# Nanobody design review: ribosomal RNA small subunit methyltransferase G

The nanobody covers a mostly helical surface near the N-terminus of bacterial ribosomal RNA small subunit methyltransferase G. The patch takes in two helices, adjoining loop residues and a proline from further along the chain, and it mixes aromatic side chains with charged ones.

Target sequence: MSKPDKREVEKFRSLLNRFGIELSWDQTHKVDIFLDELEEWSKKFNLTGLSSRQSIINELLIDSMMPAPYIPDKGNLLDIGSGAGFPGIPIKICKPGLQCQLMEPNAKKISFLKQVIRLADLEKVDVIKGRIGEEESLLHPEGYDVVTSRGLAPLPQFLTWGAPHLTPGGLIVAFLGSQVEEAMKKSVDVIRKHNLFLFKSIAYSLSGKSSERNLLILKRRGNNT

Starting nanobody: QLQLVESGGGLVQAGGSLRLSCTASGSTGAMGWFRQGPGKEREFVAYITSDGRYAYYADSVKGRFTISRDNAKNTLYLQMNSLKSEDTAVYYCAADRSPTDRKPVWGKGTRVTVSS

Co-folded model of the target and the binder:
Amino acid sequence: MSKPDKREVEKFRSLLNRFGIELSWDQTHKVDIFLDELEEWSKKFNLTGLSSRQSIINELLIDSMMPAPYIPDKGNLLDIGSGAGFPGIPIKICKPGLQCQLMEPNAKKISFLKQVIRLADLEKVDVIKGRIGEEESLLHPEGYDVVTSRGLAPLPQFLTWGAPHLTPGGLIVAFLGSQVEEAMKKSVDVIRKHNLFLFKSIAYSLSGKSSERNLLILKRRGNNT
Amino acid sequence: QLQLVESGGGLVQAGGSLRLSCTASGSTGAMGWFRQGPGKEREFVAYITSDGRYAYYADSVKGRFTISRDNAKNTLYLQMNSLKSEDTAVYYCAADRSPTDRKPVWGKGTRVTVSS
């Protein structure tokens, strides 16, 4: 079992703190377990398309934690097409009070997610086998306070799939590259249909990168509020 | 409010051993030891998870230092063996307030001097 690089962990925590994300040492340990499992399973299966611990941190992990300051500490979260657990596992580690469902159709990725949940002792998290829009019988009929997805589909399609499952006042979280205005323009009809509005739009760049990333959080209006 | 009190520091000859203790006034998350040598910045020494199952060590102390905790007594320990002159420092106890609260509490420190 590889040991954490203490200098890298402190740099990681310091970077997150600049964005208002503070991890305890217990939470940092759970991240370390997650990264160790990602590295180990990636020796046999292509989980992320990335080959190094540092590139997983820079490209996926930090990105996935960016929503944490803007979502509630409790409630139900759905991560659609969770894959290797991004952003669902990082968000769950930041927000241990959330009740999370990780929806993923691929059996190998499901087995990986269950292993991480067990080894990191994550509570209030289930893995659901299925594709959004096809196998929805296991979803909570009462809906979700937060819906997330990363890299699954263009914004209009993600909103089409996810918005029907939002509770009133619920949040839907999207990760975009540089073309936010085009994505929003293409989404006008679905935004109107589901009574969504843009709650937060955060542009950021990760250390050492020139390309802009965008976190987009839309909110469903509450009942007659 | 959570308070941390270190003890067990002192003067010891190189090659010797010391055991540091840190008593918390209540339950904590993970706990650890940091140190600050003369003219140096504070550096990580060791850390242990809240349930005591996992320990992390700086490379400079691996194999020589052992961190442990007794949650019934709210007490953290650092067993320091094979001490070297570069281990001379003020040793600080640190704790997270809970397993999910990162804002750490620090003790006032205990001095360890390793003579040649």
């Amino acid at each position: 079992m590889s040991k954490p690089d203490k200098r890298e962990v402190e740099k990681f925590r310091s970077l997150l703190n600049r964005f208002g994300i503070e991890l305890s040492w217990d939470q940092t340990h759970k991240v370390d377990i997650f990264l160790d499992e990602l590295e180990e399973w990636s020796k046999k299966f292509n989980l992320t398309g990335l080959s190094s611990r540092q590139s997983i941190i820079n490209e996926l992990l930090i990105d996935s934690m960016m929503p944490a300051p803007y979502i509630p500490d409790k409630g139900n979260l759905l991560d659609i097409g969770s894959g290797a657990g991004f952003p669902g596992i990082p968000i769950k580690i930041c927000k241990p009070g959330l009740q999370c469902q990780l929806m993923e159709p691929n059996a190998k990725k499901i087995s990986f997610l269950k292993q991480v949940i067990r080894l990191a002792d994550l509570e209030k998290v289930d893995v659901i086998k299925g594709r959004i829009g096809e196998e929805e019988s296991l979803l909570h009929p009462e809906g979700y306070d937060v819906v997330t997805s990363r890299g699954l589909a263009p914004l209009p399609q993600f909103l089409t799939w996810g918005a029907p499952h939002l509770t009133p006042g619920g949040l839907i979280v999207a990760f975009l590259g540089s073309q936010v205005e085009e994505a929003m323009k293409k989404s006008v009809d679905v935004i109107r249909k589901h009574n969504l509005f843009l709650f937060k739009s955060i542009a950021y760049s990760l250390s050492g990168k020139s390309s802009e990333r965008n976190l987009l959080i839309l909110k469903r209006r509450g009942n007659n509020t | 409010q959570l308070q941390l009190v270190e003890s067990g520091g002192g003067l010891v000859q190189a090659g010797g051993s010391l055991r540091l203790s840190c008593t918390a006034s209540g339950s904590t998350g993970a706990m650890g030891w940091f140190r600050q040598g003369p003219g140096k910045e504070r550096e990580f020494v060791a850390y242990i998870t809240s349930d005591g199952r996992y320990a992390y060590y700086a490379d400079s102390v691996k194999g020589r230092f052992t961190i442990s905790r007794d949650n019934a007594k709210n007490t953290l320990y650092l067993q320091m063996n094979s001490l070297k002159s570069e281990d001379t420092a003020v040793y600080y106890c640190a704790a997270d307030r809970s397993p999910t609260d990162r804002k750490p509490v620090w003790g006032k420190g205990t001095r360890v001097t390793v003579s040649s």

All structures and binding outcomes here are computed, and none has been measured. Numbering is sequential along each chain and follows no antibody scheme. Each candidate makes one substitution in the current lead, which at first is the starting nanobody.

## 1. Thr49 to Asn

The Thr49 to Asn variant is predicted to bind less strongly than the current lead. Thr49, in the binder's CDR2, rests against target His29. Asparagine trades a branched, methyl-bearing side chain for a more polar amide, which may fit the histidine ring less well. The candidate has no reliable predicted pose to confirm this, and threonine stays.

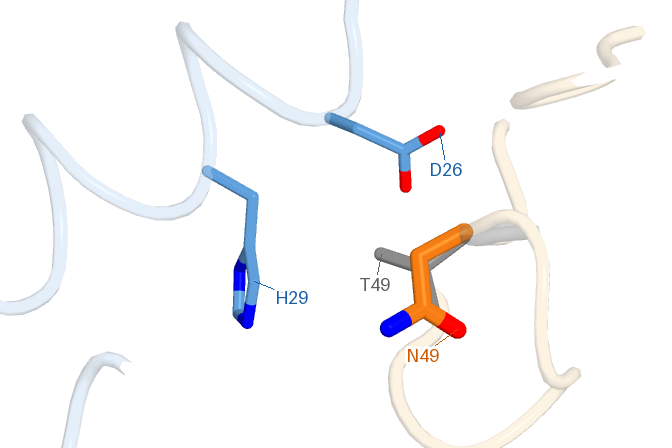
Thr49 to Asn overlaid on the lead's pose, with the old side chain gray, the new one orange, and target Asp26 and His29 blue. The close-ups each come from a single predicted structure, whose polar contacts are dashed; only those that persist from model to model count as bonds in the text.

## 2. Thr100 to Ser

Predicted affinity after Thr100 to Ser is essentially unchanged. In CDR3, Thr100 lies against target Pro96, whereas serine only grazes target Ser24, Gln27 and Pro96. Elsewhere, binder Ala94 gains contact with target Trp25, which may offset the missing methyl group. With no clear advantage, the substitution is not carried forward.

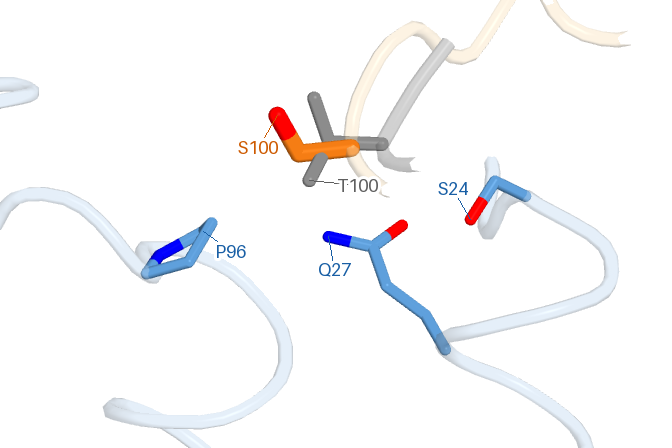
Thr100 to Ser, with target Ser24, Gln27 and Pro96.

## 3. Ala30 to Tyr

With Ala30 to Tyr on the binder, computed affinity decreases relative to the current lead. Ala30, in CDR1, sits against target Trp25 while its backbone hydrogen-bonds to target Asp26. The tyrosine candidate cannot be placed with confidence. A large ring plausibly has no room where the backbone approaches so closely, and alanine is kept.

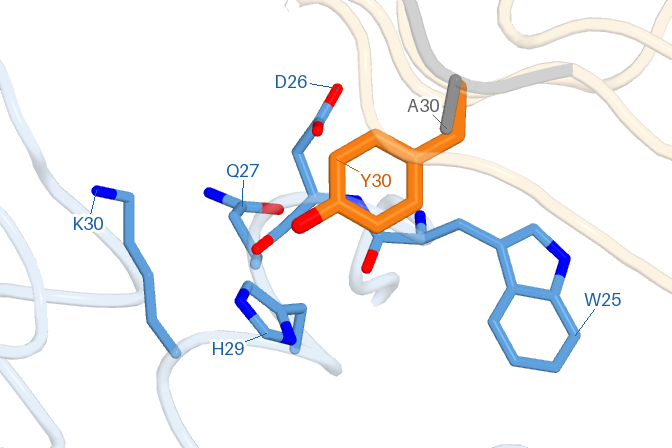
Ala30 to Tyr overlaid on the lead's pose, with target Trp25, Asp26, Gln27, His29 and Lys30.

## 4. Ser50 to Lys

Once Ser50 to Lys is introduced, the binder is expected to hold the target more loosely. Ser50 in CDR2 hydrogen-bonds to target Asp26 through both its backbone and its hydroxyl. Lysine could in principle pair with that carboxylate, but no dependable pose emerges. Its long side chain probably cannot reproduce serine's short-range geometry, so the lead stands.

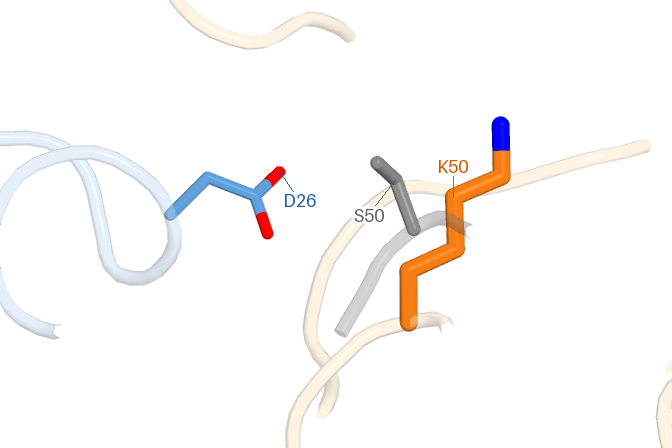
Ser50 to Lys, with target Asp26.

## 5. Thr49 to Ala

The Thr49 to Ala variant is expected to bind more weakly than the current lead. Alanine removes both the hydroxyl and the methyl branch from the side chain that meets target His29, and the modelled pose becomes uncertain. Taken with the asparagine result, this suggests that excess length is not the only way to lose the fit. Thr49 remains.

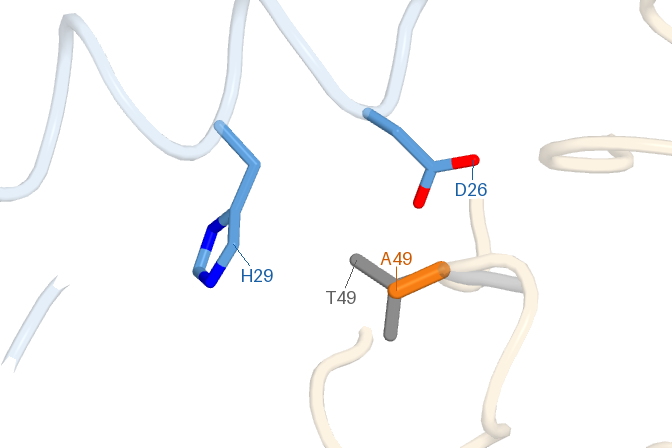
Thr49 to Ala overlaid on the lead's pose, with target Asp26 and His29.

## 6. Thr49 to Ser

Modelled affinity after Thr49 to Ser is reduced. Serine keeps the hydroxyl and loses only the methyl group, yet this candidate also lacks a trustworthy pose and is set aside. Asparagine, alanine and serine all lack threonine's branch at the beta carbon, so that shape may be what suits target His29.

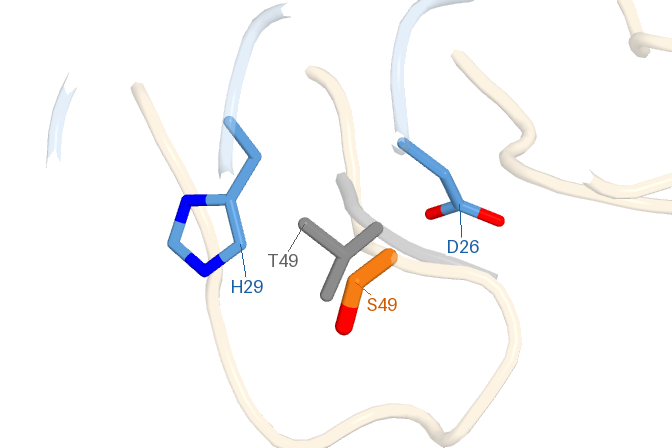
Thr49 to Ser, with target Asp26 and His29.

## 7. Tyr54 to Arg

With Tyr54 to Arg on the binder, predicted affinity falls below that of the current lead. Tyr54 is another CDR2 residue leaning on target His29. Arginine replaces its rigid ring with a flexible, positively charged chain, and the complex is no longer modelled convincingly. The histidine may prefer a neutral aromatic neighbour, and tyrosine is retained.

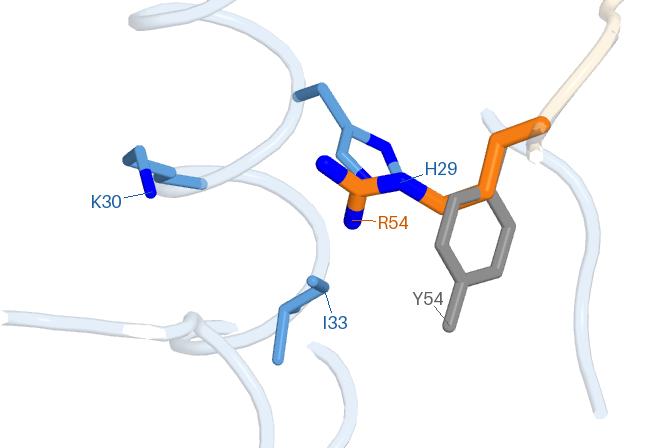
Tyr54 to Arg overlaid on the lead's pose, with target His29, Lys30 and Ile33.

## 8. Arg102 to Ala

Once Arg102 to Ala is introduced, the binder is predicted to bind far more tightly. Arg102 in CDR3 contacts target Arg13, Glu22, Leu23 and Ser24, which puts its positive charge close to that of Arg13. Alanine still touches Glu22, Leu23 and Ser24 but no longer reaches Arg13.

The likely benefit is relief of charge repulsion while contact with the target loop survives. An acidic neighbour such as Glu22 does not necessarily make a site suitable for arginine. This candidate becomes the current lead.

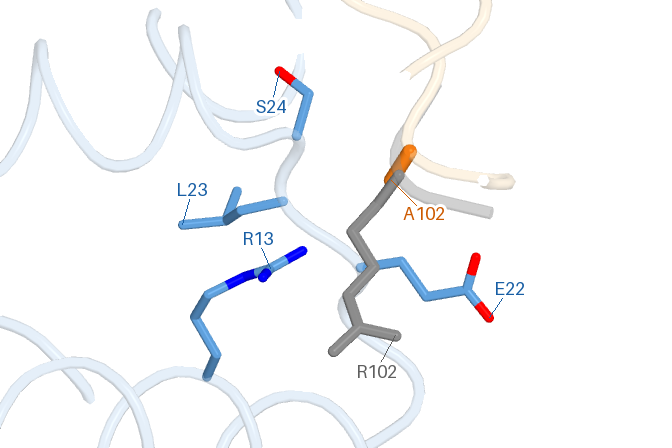
Arg102 to Ala, with target Arg13, Glu22, Leu23 and Ser24.

## 9. Pro99 to His

The Pro99 to His variant is predicted to bind much less strongly than the new lead. At this CDR3 position, both residues make a backbone hydrogen bond to target Ser24 and rest against target Asp26, so the contacts do not explain the loss. Proline restricts backbone motion and may hold the loop in a useful shape. It stays in the lead.

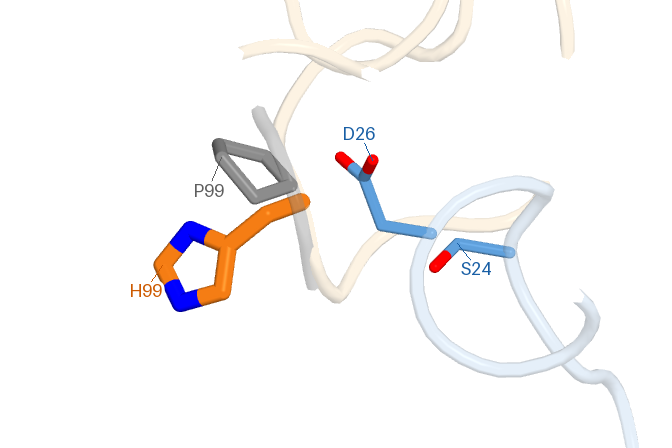
Pro99 to His, with target Ser24 and Asp26.

## 10. Lys103 to His

Computed affinity after Lys103 to His is about the same. Lys103 in CDR3 only brushes target Glu22, while histidine forms a hydrogen bond to it. The new bond may merely replace interactions with water, or balance the loss of lysine's longer-range charge attraction. The lead keeps lysine.

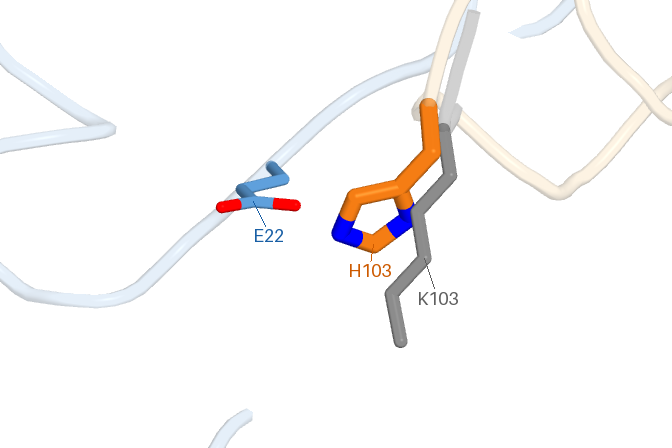
Lys103 to His, with target Glu22.

## 11. Asp96 to Gln

With Asp96 to Gln on the binder, predicted affinity increases greatly over the current lead. Asp96 in CDR3 touches target Ser24 and hydrogen-bonds to the backbone of target Trp25. Glutamine preserves these interactions and also packs against Trp25. Elsewhere, binder Ala94 gains contact with Trp25 and binder Phe44 with target Glu10, while binder Ala102 loses contact with Ser24.

A longer, neutral amide plausibly sits beside the tryptophan more comfortably than a carboxylate, which is costly to shield from water. The surrounding shifts may also contribute. This candidate, carrying both Gln96 and Ala102, becomes the current lead.

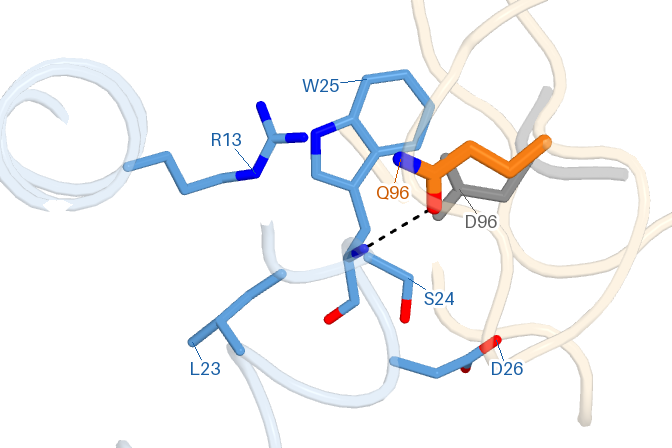
Asp96 to Gln, with target Arg13, Leu23, Ser24, Trp25 and Asp26.

## 12. Tyr47 to Pro

Once Tyr47 to Pro is introduced, the binder is expected to bind far more loosely. On the strand entering CDR2, the lead's Tyr47 contacts target Val9 and Trp25 and hydrogen-bonds to the Trp25 backbone. Proline keeps only the packing against Trp25. Binder Tyr56 also loses its packing and hydrogen bond with target His29, binder Phe44 moves from target Glu10 to Lys6, and binder Thr100 picks up target Gln27.

These scattered changes suggest that proline disturbs the strand as well as removing a useful side chain. Tyr47 is kept.

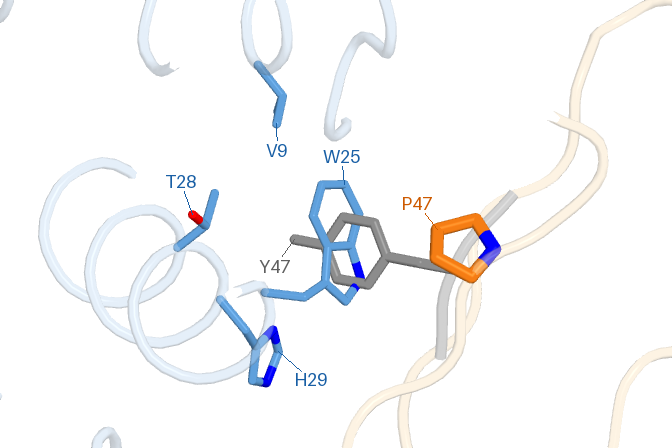
Tyr47 to Pro, with target Val9, Trp25, Thr28 and His29.

## 13. Thr100 to Ile

The Thr100 to Ile variant is predicted to bind far more weakly than the current lead. Threonine's partner, target Pro96, is nonpolar, yet the more hydrophobic isoleucine yields no credible pose. Serine's tolerance in the starting background suggests that this position needs small size, a hydroxyl, or both. Threonine stays.

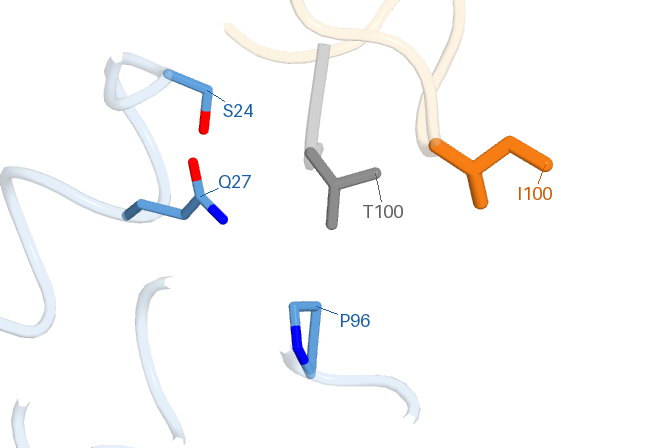
Thr100 to Ile overlaid on the lead's pose, with target Ser24, Gln27 and Pro96.

## 14. Ala102 to Tyr

Modelled affinity after Ala102 to Tyr is sharply reduced. Ala102 fits against target Glu22 and Leu23, whereas the tyrosine candidate cannot be positioned reliably. Both charged arginine and neutral tyrosine fare much worse than alanine, so bulk may matter here as well as charge. Alanine is retained.

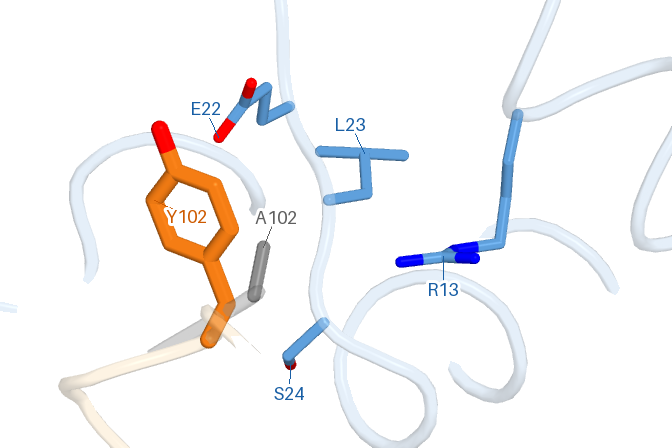
Ala102 to Tyr overlaid on the lead's pose, with target Arg13, Glu22, Leu23 and Ser24.

## 15. Tyr56 to Phe

With Tyr56 to Phe on the binder, computed affinity drops far below that of the current lead. On the strand leaving CDR2, the lead's Tyr56 contacts target Lys6, His29 and Asp32 and hydrogen-bonds to His29 and Asp32. Phenylalanine touches only Lys6. Binder Phe44 also loses target Glu10, and binder Ala94 loses target Trp25.

Only a hydroxyl is removed, so its hydrogen bonds probably help seat the wider interface. The substitution is not carried forward.

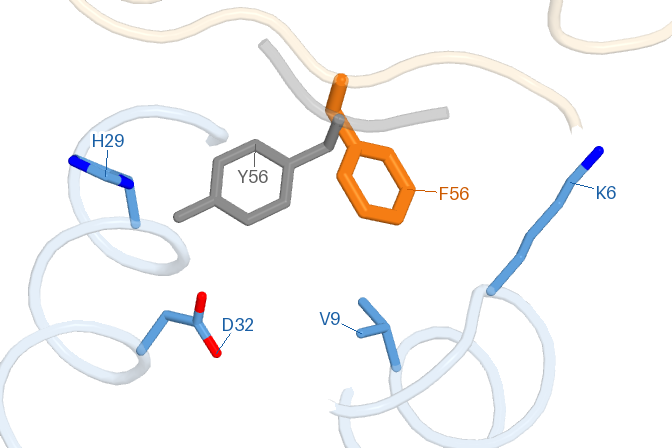
Tyr56 to Phe, with target Lys6, Val9, His29 and Asp32.

## The final lead and what the target favors

The best design overall carries Arg102 to Ala and Asp96 to Gln. Its interface is modelled with confidence, and it is predicted to bind far more strongly than the starting nanobody.

Final sequence: QLQLVESGGGLVQAGGSLRLSCTASGSTGAMGWFRQGPGKEREFVAYITSDGRYAYYADSVKGRFTISRDNAKNTLYLQMNSLKSEDTAVYYCAAQRSPTDAKPVWGKGTRVTVSS

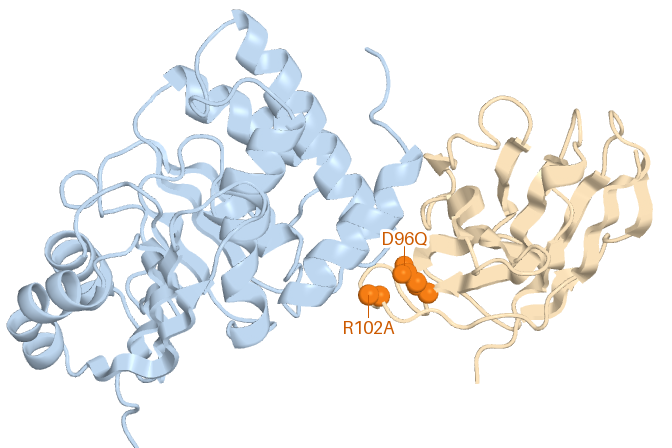
The final complex, with the target pale blue, the binder pale orange, and the side chains changed from the start, Gln96 and Ala102, as orange spheres.

The predictions favor a binder built around target Trp25, Asp26 and His29. Binder Ala30, Phe34, Tyr47, Ala94 and Gln96 surround Trp25, although Phe34 and Ala94 are untested by substitution. The preference is for a small residue at 30, tyrosine at 47 and a neutral amide at 96. Target Asp26 suits the short hydrogen-bond donor Ser50, with binder Pro99 alongside. Target His29 suits branched Thr49, aromatic Tyr54 and Tyr56, whose hydroxyl also reaches target Asp32.

In CDR3, the predictions favor a small hydroxyl-bearing residue at 100 and a small neutral one at 102, while 103 accepts lysine or histidine. They argue against positive charge beside target Arg13, bulky side chains at binder positions 30, 50, 100 and 102, proline at 47, histidine in place of Pro99, and trimming the Thr49 methyl or the Tyr56 hydroxyl.